A tyrosine on a loop is the most distinctive feature of this site: an aromatic ring with lysines for neighbors, on a surface that is otherwise largely basic with a few greasy patches. The target is an exonuclease from Fusobacterium, possibly one domain of the full protein, and exonucleases trim nucleic acid chains from their ends. The binder is a nanobody, a single antibody domain that reaches its target mainly through three loops, CDR1 to CDR3. Both the structures and the binding outcomes below are computed; nothing here has been measured.

Target sequence: MKILYLDTETTGLTYRSTIIQLAAIVEIDGEIKETINLYCAPFPDSDISEEALSITKFTREEIFQFDSPQVVCQTFTQILGKYVDKYNKNDKFIVIGHNVKFDLDMLRNWAYRCNERFIASYIDFKNEFDTLAFTKCLKILGRLPQTENNKLETLCQAFQIPLENAHNALADTIAAKDLYHYLQNK

Starting nanobody sequence: QVQLVESGGGLVQAGGSLRLSCTASGRTSGIKDMAWFRQAPGKERDRVSAIDWDTGTTWYHDSVKGRFTISRDNAKNTVYLQMNSLKPEDTAVYYCAAVAEDEDDPPDVDVYWGQGTQVTVSS

Backbone model:
């Protein structure tokens, strides 16, 4: 099974927002193969929320010094192409993350704006595994204790999963991977 | 849908050359790349060469590097495989494949295959 653990930091929450950090972990048949941590400049016409930047601790000046979205997208898809046969329609990564549909929607739009219209050759955008949704299910079934909320940071603290730099996409990706493994044993 | 038709196969002596053609028809506007595959009797289908439809970037299997050249004619929706210095080991059915955007379900892609053309290299 080919798993891609995924998290992004973005300039906001709308369709005009964009990715500024793209983090992922490649796992093939239970073995970690590669860690991805890419920084991306906004498109010239992207909306940039100052609230979003303050949460991520990036400055406006920093994000415009990152590599262009096109370069970052090409790098990302080249890495995925090392593990996936794009001539097999069923050979795709299953994506895992916390509230991960947001990240998948952002990733798909970002790739399209980069003129990468075939990212669905590598990633299954229809069958994601969301640790937020799974946590909710396990709590309803009585298999997990209640917590203050279902935010990744709260769950990591409650279940003693390390998260040293919350709101950094790589740190959050690692934590979501560890949360996934914790939850699947419940 | 996309249809792919291969041509140009045949019988050739070792050291000879052949040029394969694959013409795409139908809904060709969404094609991302095209590739040549081959399948020898009793073996799995292997990728031989590929070309990115937008950039023209090419890829070659190590066993054919320096001998085979993939190219594209945009006006004709056609890709070519020029096969030089042919060896008996190149004997196979050669298939054209294309990856294309699914216009009815844009998150998804489709993969299309031709019927194949026989290449036989005699010693």

Residues are numbered sequentially along each chain. The tyrosine is target Tyr87, between Lys86 and the nearby Lys89. In the starting model, binder residues Asp33 and Ala35 of CDR1, Phe37 and Arg47 of the framework, and Val99 and Val111 of CDR3 all pack against it. Binder acids answer the target's positive charges: Asp33 pairs with Lys86, Glu101 with Arg117, Asp105 with Lys126, Asp108 with Lys92 and Lys126, and Asp110 with Lys89. Further along CDR3, Pro107 rests on Arg108, while Lys32 of CDR1 pairs with target Glu116 and packs on Phe118.

Provided Pro107 to Trp is present, the binder's predicted hold on the target will tighten. The proline, in CDR3, touches only Arg108. The tryptophan keeps that contact and adds Tyr112, although Lys32 loses its salt bridge with Glu116. The gain plausibly comes from the larger aromatic surface, which can lie against both target side chains. The edit is kept, and the parent sequence now carries Trp107.

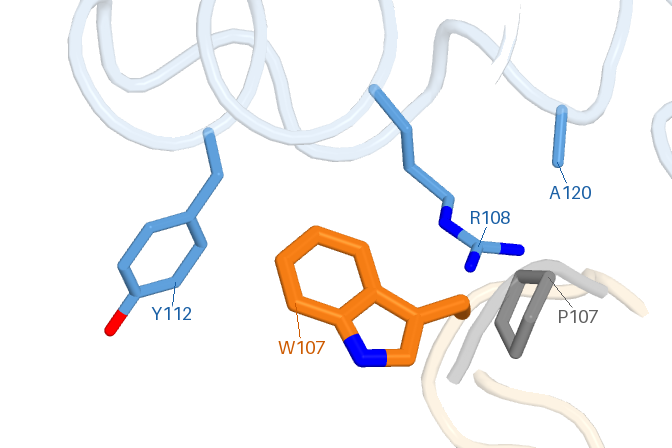
Pro107 to Trp, with the old side chain in gray, the new one in orange and target residues Arg108, Tyr112 and Ala120 in blue. Each close-up shows one of several predicted models, with close polar atoms joined by dashes; the description keeps to bonds found in a majority of the models.

When Val99 to Leu is introduced into the parent sequence, predicted binding to the target declines. Position 99 lies in CDR3 over Lys86, Tyr87 and Phe118, and leucine touches the same three residues as valine did. The differences are elsewhere: Trp107 loses Tyr112, Val109 loses Ser121 and Val111 loses Lys89, while Ala97 gains Tyr87. Perhaps the slightly larger side chain disturbs its neighbors in the loop. The parent sequence keeps Val99.

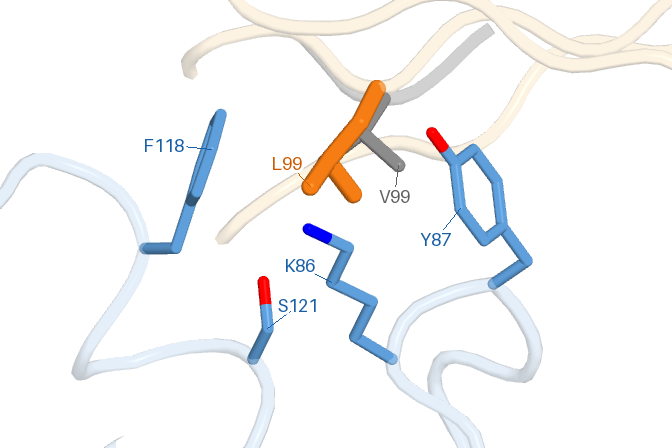
Val99 to Leu, shown with target residues Lys86, Tyr87, Phe118 and Ser121.

The next variant combines Ala35 to Val in CDR1 with Trp107 to Phe and Val111 to Ala in CDR3. Checked in silico, the trio looks like a severe binder downgrade. In the parent sequence Ala35 and Val111 both pack on Tyr87, Val111 also reaches Lys89, and Trp107 covers Arg108 and Tyr112. The variant gives no reliable model of the complex, so its contacts cannot be compared, and the loss cannot be assigned to any one of the three edits. None is kept.

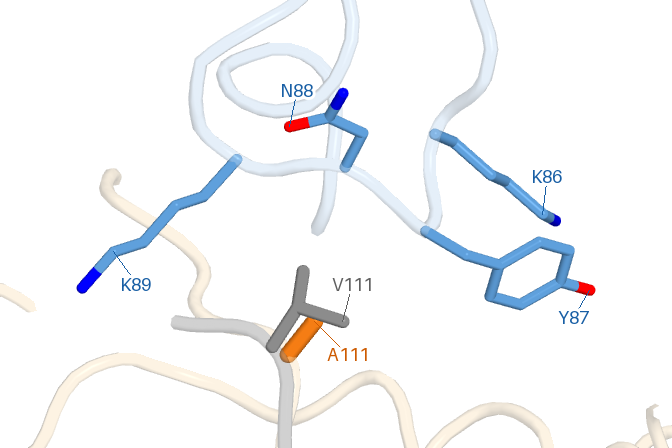
Val111 to Ala, shown with target residues Lys86, Tyr87, Asn88 and Lys89.

Provided Lys32 to Leu, Val99 to Leu and Trp107 to Phe are present together, the predicted hold on the target will tighten. Leu32 packs on Arg117 as well as Phe118, where Lys32 touched only Phe118. Leu99 again covers Lys86, Tyr87 and Phe118. Phe107 exchanges Tyr112 for Ile119, Ala120 and Phe125 while staying on Arg108, and Asp105 now pairs with Arg108. Against this, Asp108 loses Lys92, and Val109 loses Ala120 and Ser121. Greater nonpolar contact is a likely contributor, but the edits are not separated, so none can claim the credit. Val99 to Leu is predicted to be unfavorable by itself, which shows how much an edit can depend on its surroundings. All three edits enter the parent sequence.

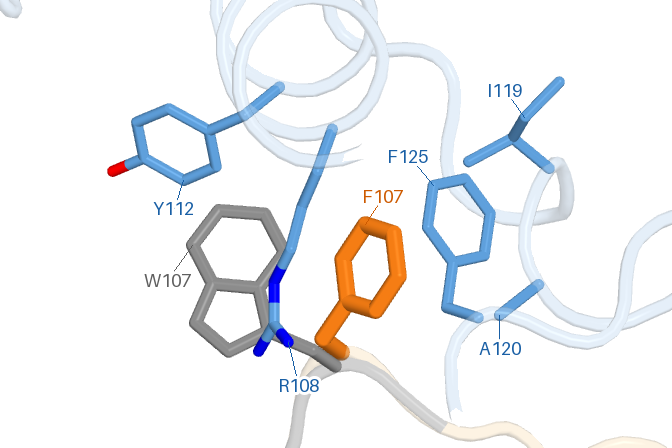
Trp107 to Phe, shown with target residues Arg108, Tyr112, Ile119, Ala120 and Phe125.

When Val111 to Tyr is introduced into the parent sequence, predicted binding to the target declines sharply. Val111, near the end of CDR3, packs on Tyr87. The new tyrosine keeps that contact and adds Lys89, so the position itself appears richer. Yet Asp33 no longer packs on Tyr87, and Phe107 gives up Ile119 and Ala120 for Tyr112. The likely problem is bulk: a much larger side chain here may push other residues out of place. Val111 stays.

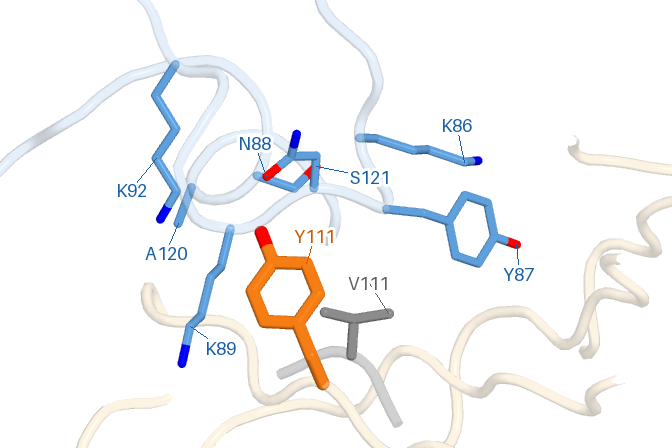
Val111 to Tyr, shown with target residues Lys86, Tyr87, Asn88, Lys89, Lys92, Ala120 and Ser121.

Checked in silico, Phe107 to Leu looks like a binder downgrade. Phe107 sits on Arg108, Ile119, Ala120 and Phe125. Leucine holds on to Arg108 and picks up Tyr112 but loses the other three, and Asp33 stops packing on Tyr87. Leucine is also nonpolar, so the inference is that the size and flat face of an aromatic ring matter here. The parent sequence retains Phe107.

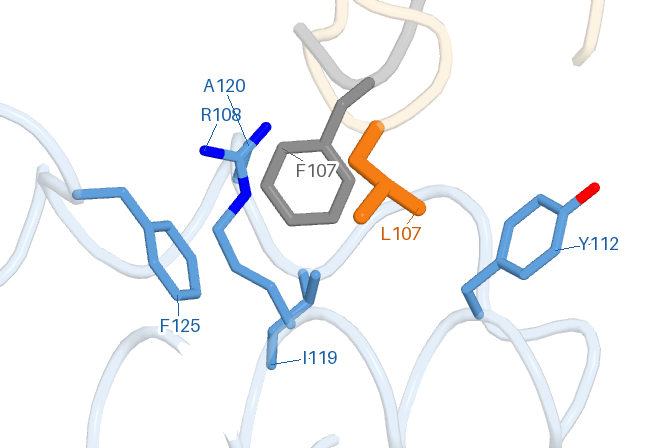
Phe107 to Leu, shown with target residues Arg108, Tyr112, Ile119, Ala120 and Phe125.

Provided Asp105 to Tyr is present, the binder's predicted hold on the target will loosen. Asp105, in CDR3, forms a salt bridge with Arg108. Tyrosine packs on Lys126 instead, and nearby Phe107 loses Ala120 and Phe125 while gaining Tyr112. A neutral side chain cannot replace the acid's charge pairing with arginine, which probably accounts for part of the loss. Asp105 remains.

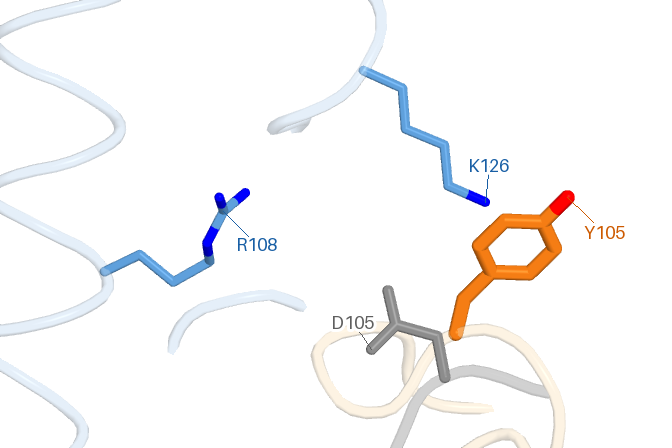
Asp105 to Tyr, shown with target residues Arg108 and Lys126.

When Leu32 to Trp is introduced into the parent sequence, predicted binding to the target declines sharply. Both side chains pack on Arg117 and Phe118, so the direct contacts do not explain the result. Around them, Asp54 of CDR2 loses a salt bridge with Arg117, and Phe107 loses Ile119 and Ala120. Two gains, Asp108 with Lys92 and Val109 with Ala120, do not appear to compensate. Tryptophan may simply be too large for this spot. Leu32 is retained.

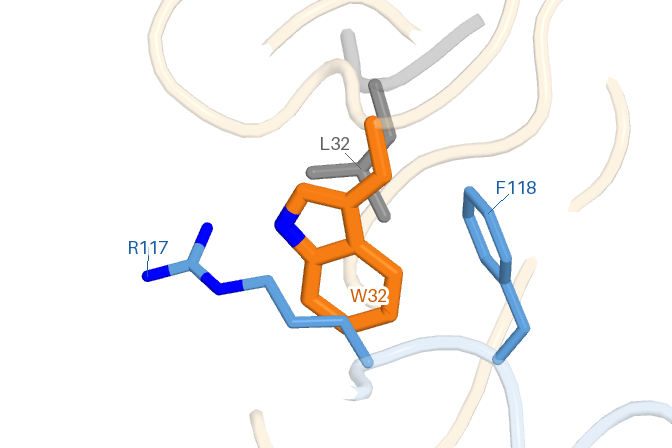
Leu32 to Trp, shown with target residues Arg117 and Phe118.

The next variant changes three CDR3 residues at once: Phe107 to Gln, Asp108 to Tyr and Asp110 to Trp. Checked in silico, the set looks like a severe binder downgrade. It replaces the ring packed on Arg108, Ile119, Ala120 and Phe125, along with two acids that pair with Lys126 and Lys89 respectively. No dependable model of the bound variant emerges, so the new contacts are unknown and the edits cannot be judged one by one. The parent sequence is unchanged.

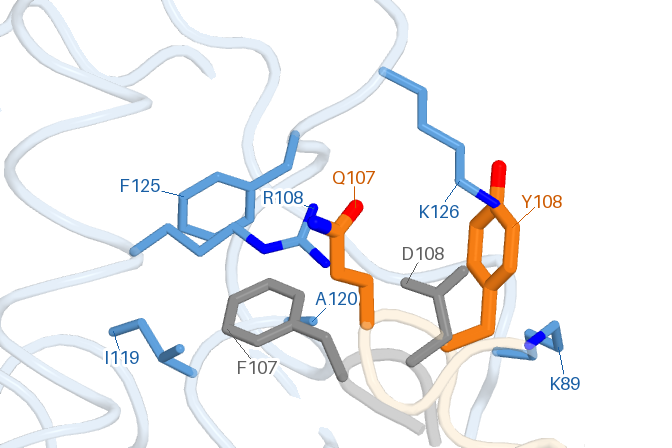
Phe107 to Gln and Asp108 to Tyr, laid onto the earlier design's pose, with target residues Lys89, Arg108, Ile119, Ala120, Phe125 and Lys126.

Provided Leu99 to Phe is present, the predicted hold on the target will stay about the same. Phenylalanine keeps Tyr87 and Phe118 but loses Lys86. Ala50 gains Tyr87 and Phe107 gains Tyr112, while Ala35 and Phe37 come away from Tyr87 and Asp54 loses Arg117. These mixed changes fit a near-even result, and both side chains are nonpolar. With no clear advantage, the edit is not adopted, and Leu99 stays.

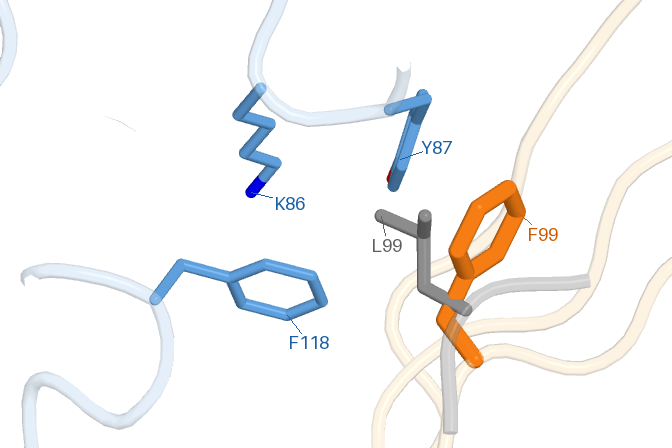
Leu99 to Phe, shown with target residues Lys86, Tyr87 and Phe118.

When Asp108 to Tyr is introduced into the parent sequence, predicted binding to the target improves. Asp108 pairs with Lys126; Tyr108 packs on that same lysine and on Ala120. The exchange costs the Asp108 salt bridge, and Asp33 also loses its pairing with Lys86. A reasonable inference is that the ring gains more by packing against alanine and the lysine's carbon chain than the acid gained from charge. The edit is kept, and the parent sequence now carries Tyr108.

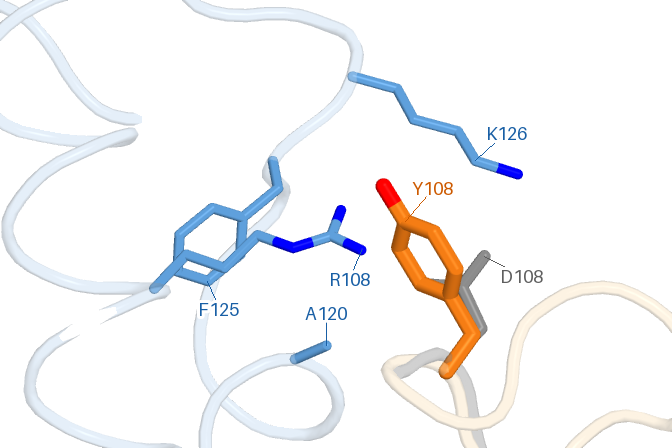
Asp108 to Tyr, shown with target residues Arg108, Ala120, Phe125 and Lys126.

Checked in silico, Phe107 to Asp looks like a severe binder downgrade. The ring's packing on Arg108, Ile119, Ala120 and Phe125 shrinks to faint contact with Arg108 and Ala120. Asp105 also loses its salt bridge with Arg108, and Arg47 comes close to Lys86, a pairing of like charges. An acid near Arg108 might seem attractive, but a short, charged side chain is a poor substitute for an aromatic ring against Ile119 and Phe125. Phe107 stays.

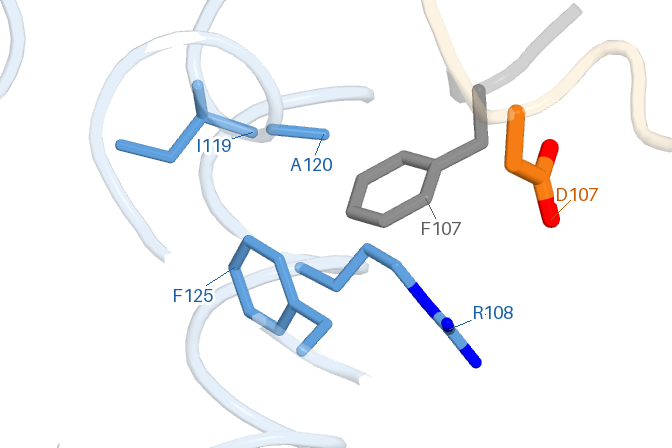
Phe107 to Asp, shown with target residues Arg108, Ile119, Ala120 and Phe125.

Provided Asp105 to Pro, Asp110 to Gly and Val111 to Pro are present together, the predicted hold on the target will loosen greatly. Asp105 pairs with Arg108 and Val111 packs on Tyr87, whereas Asp110 has no steady target contact in the current parent sequence. The variant yields no trustworthy bound model. Two prolines and a glycine could well alter the loop's shape, but the effects of the three edits cannot be separated. All are dropped.

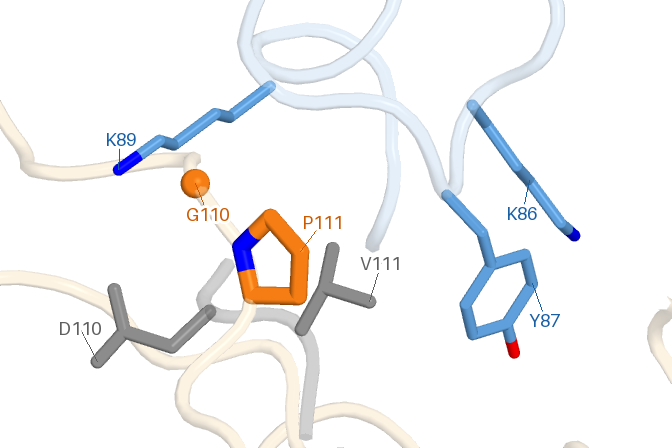
Val111 to Pro and Asp110 to Gly, shown with target residues Lys86, Tyr87 and Lys89.

When Asp54 to Asn, Leu99 to Glu and Tyr108 to Ser are introduced together into the parent sequence, predicted binding to the target declines sharply. Position 54 has no steady contact before or after. Glu99 keeps only Phe118, losing Lys86 and Tyr87, and Ser108 keeps Lys126 but loses Ala120. The binder also settles in a different pose, so these changes are not purely local. Reduced nonpolar contact may contribute, though no single edit can be blamed. The parent sequence stands.

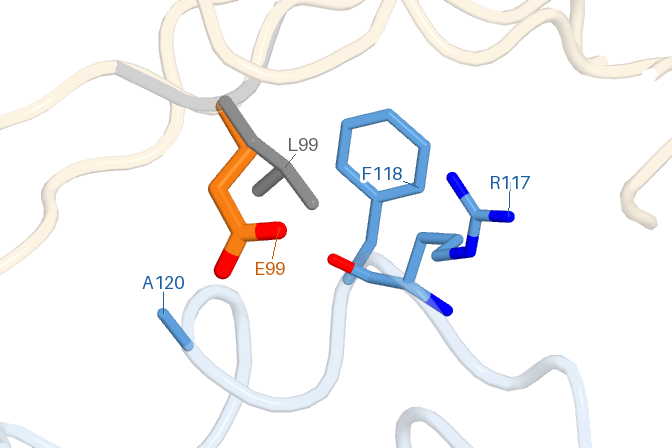
Leu99 to Glu, with the old binder laid onto the new pose and target residues Arg117, Phe118 and Ala120.

Checked in silico, Asp110 to Trp looks like a binder downgrade. Neither side chain has a steady contact with the target, and no neighboring contact changes, so the contacts leave the decline unexplained. Asp110 stays.

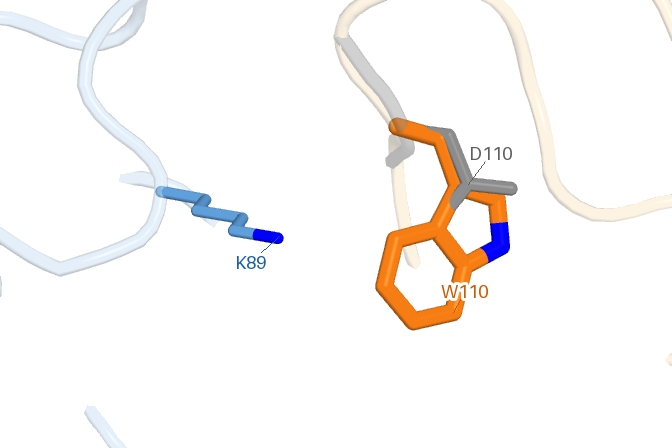
Asp110 to Trp, shown with target residue Lys89.

The overall best is therefore the parent sequence that gained Tyr108. It differs from the start by Lys32 to Leu, Val99 to Leu, Pro107 to Phe and Asp108 to Tyr, and its predicted binding is far better than the starting design's.

Best nanobody sequence: QVQLVESGGGLVQAGGSLRLSCTASGRTSGILDMAWFRQAPGKERDRVSAIDWDTGTTWYHDSVKGRFTISRDNAKNTVYLQMNSLKPEDTAVYYCAALAEDEDDPFYVDVYWGQGTQVTVSS

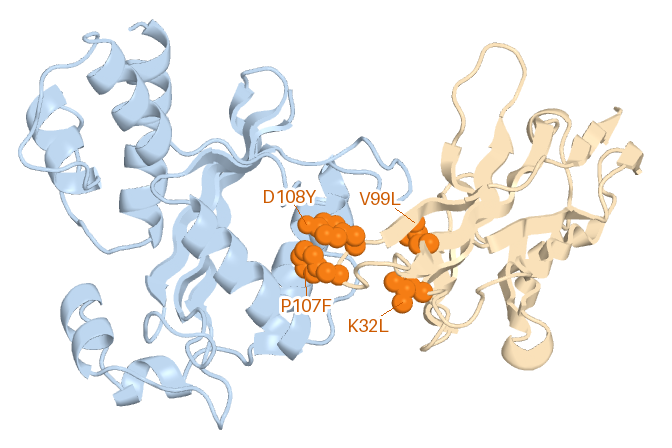
The whole complex, with the target in pale blue, the nanobody in pale orange and the side chains that differ from the start as orange spheres.

What this target wants, as far as the predictions show, is nonpolar and aromatic packing supported by a few well-placed acids. Tyr87 is the hub: Ala35, Phe37, Arg47, Ala97, Leu99 and Val111 pack around it, Asp33 hydrogen-bonds to it, and Arg47 also pairs with Asp85. Position 107 favors an aromatic residue over Arg108, Ile119, Ala120 and Phe125; leucine is predicted to be weaker and aspartate much weaker. Whether phenylalanine beats tryptophan there is not isolated. Position 108 favors tyrosine, on Ala120 and Lys126.

At position 99 a nonpolar side chain suits Tyr87 and Phe118. Leucine and phenylalanine come out about equal in the later context, but leucine's advantage over valine appears only in company. Leucine at 32 likewise arrives with other edits, though tryptophan is clearly disfavored there. Asp105 is worth keeping opposite Arg108, and Glu101 pairs with Arg117. Val111 is best left alone, since tyrosine is strongly disfavored and alanine and proline appear only in failed combinations. Tryptophan at 110 is also disfavored, for reasons the contacts do not reveal. The broader caution is to avoid bulk where the fit is already close, and to avoid charge where a ring covers the greasy patch.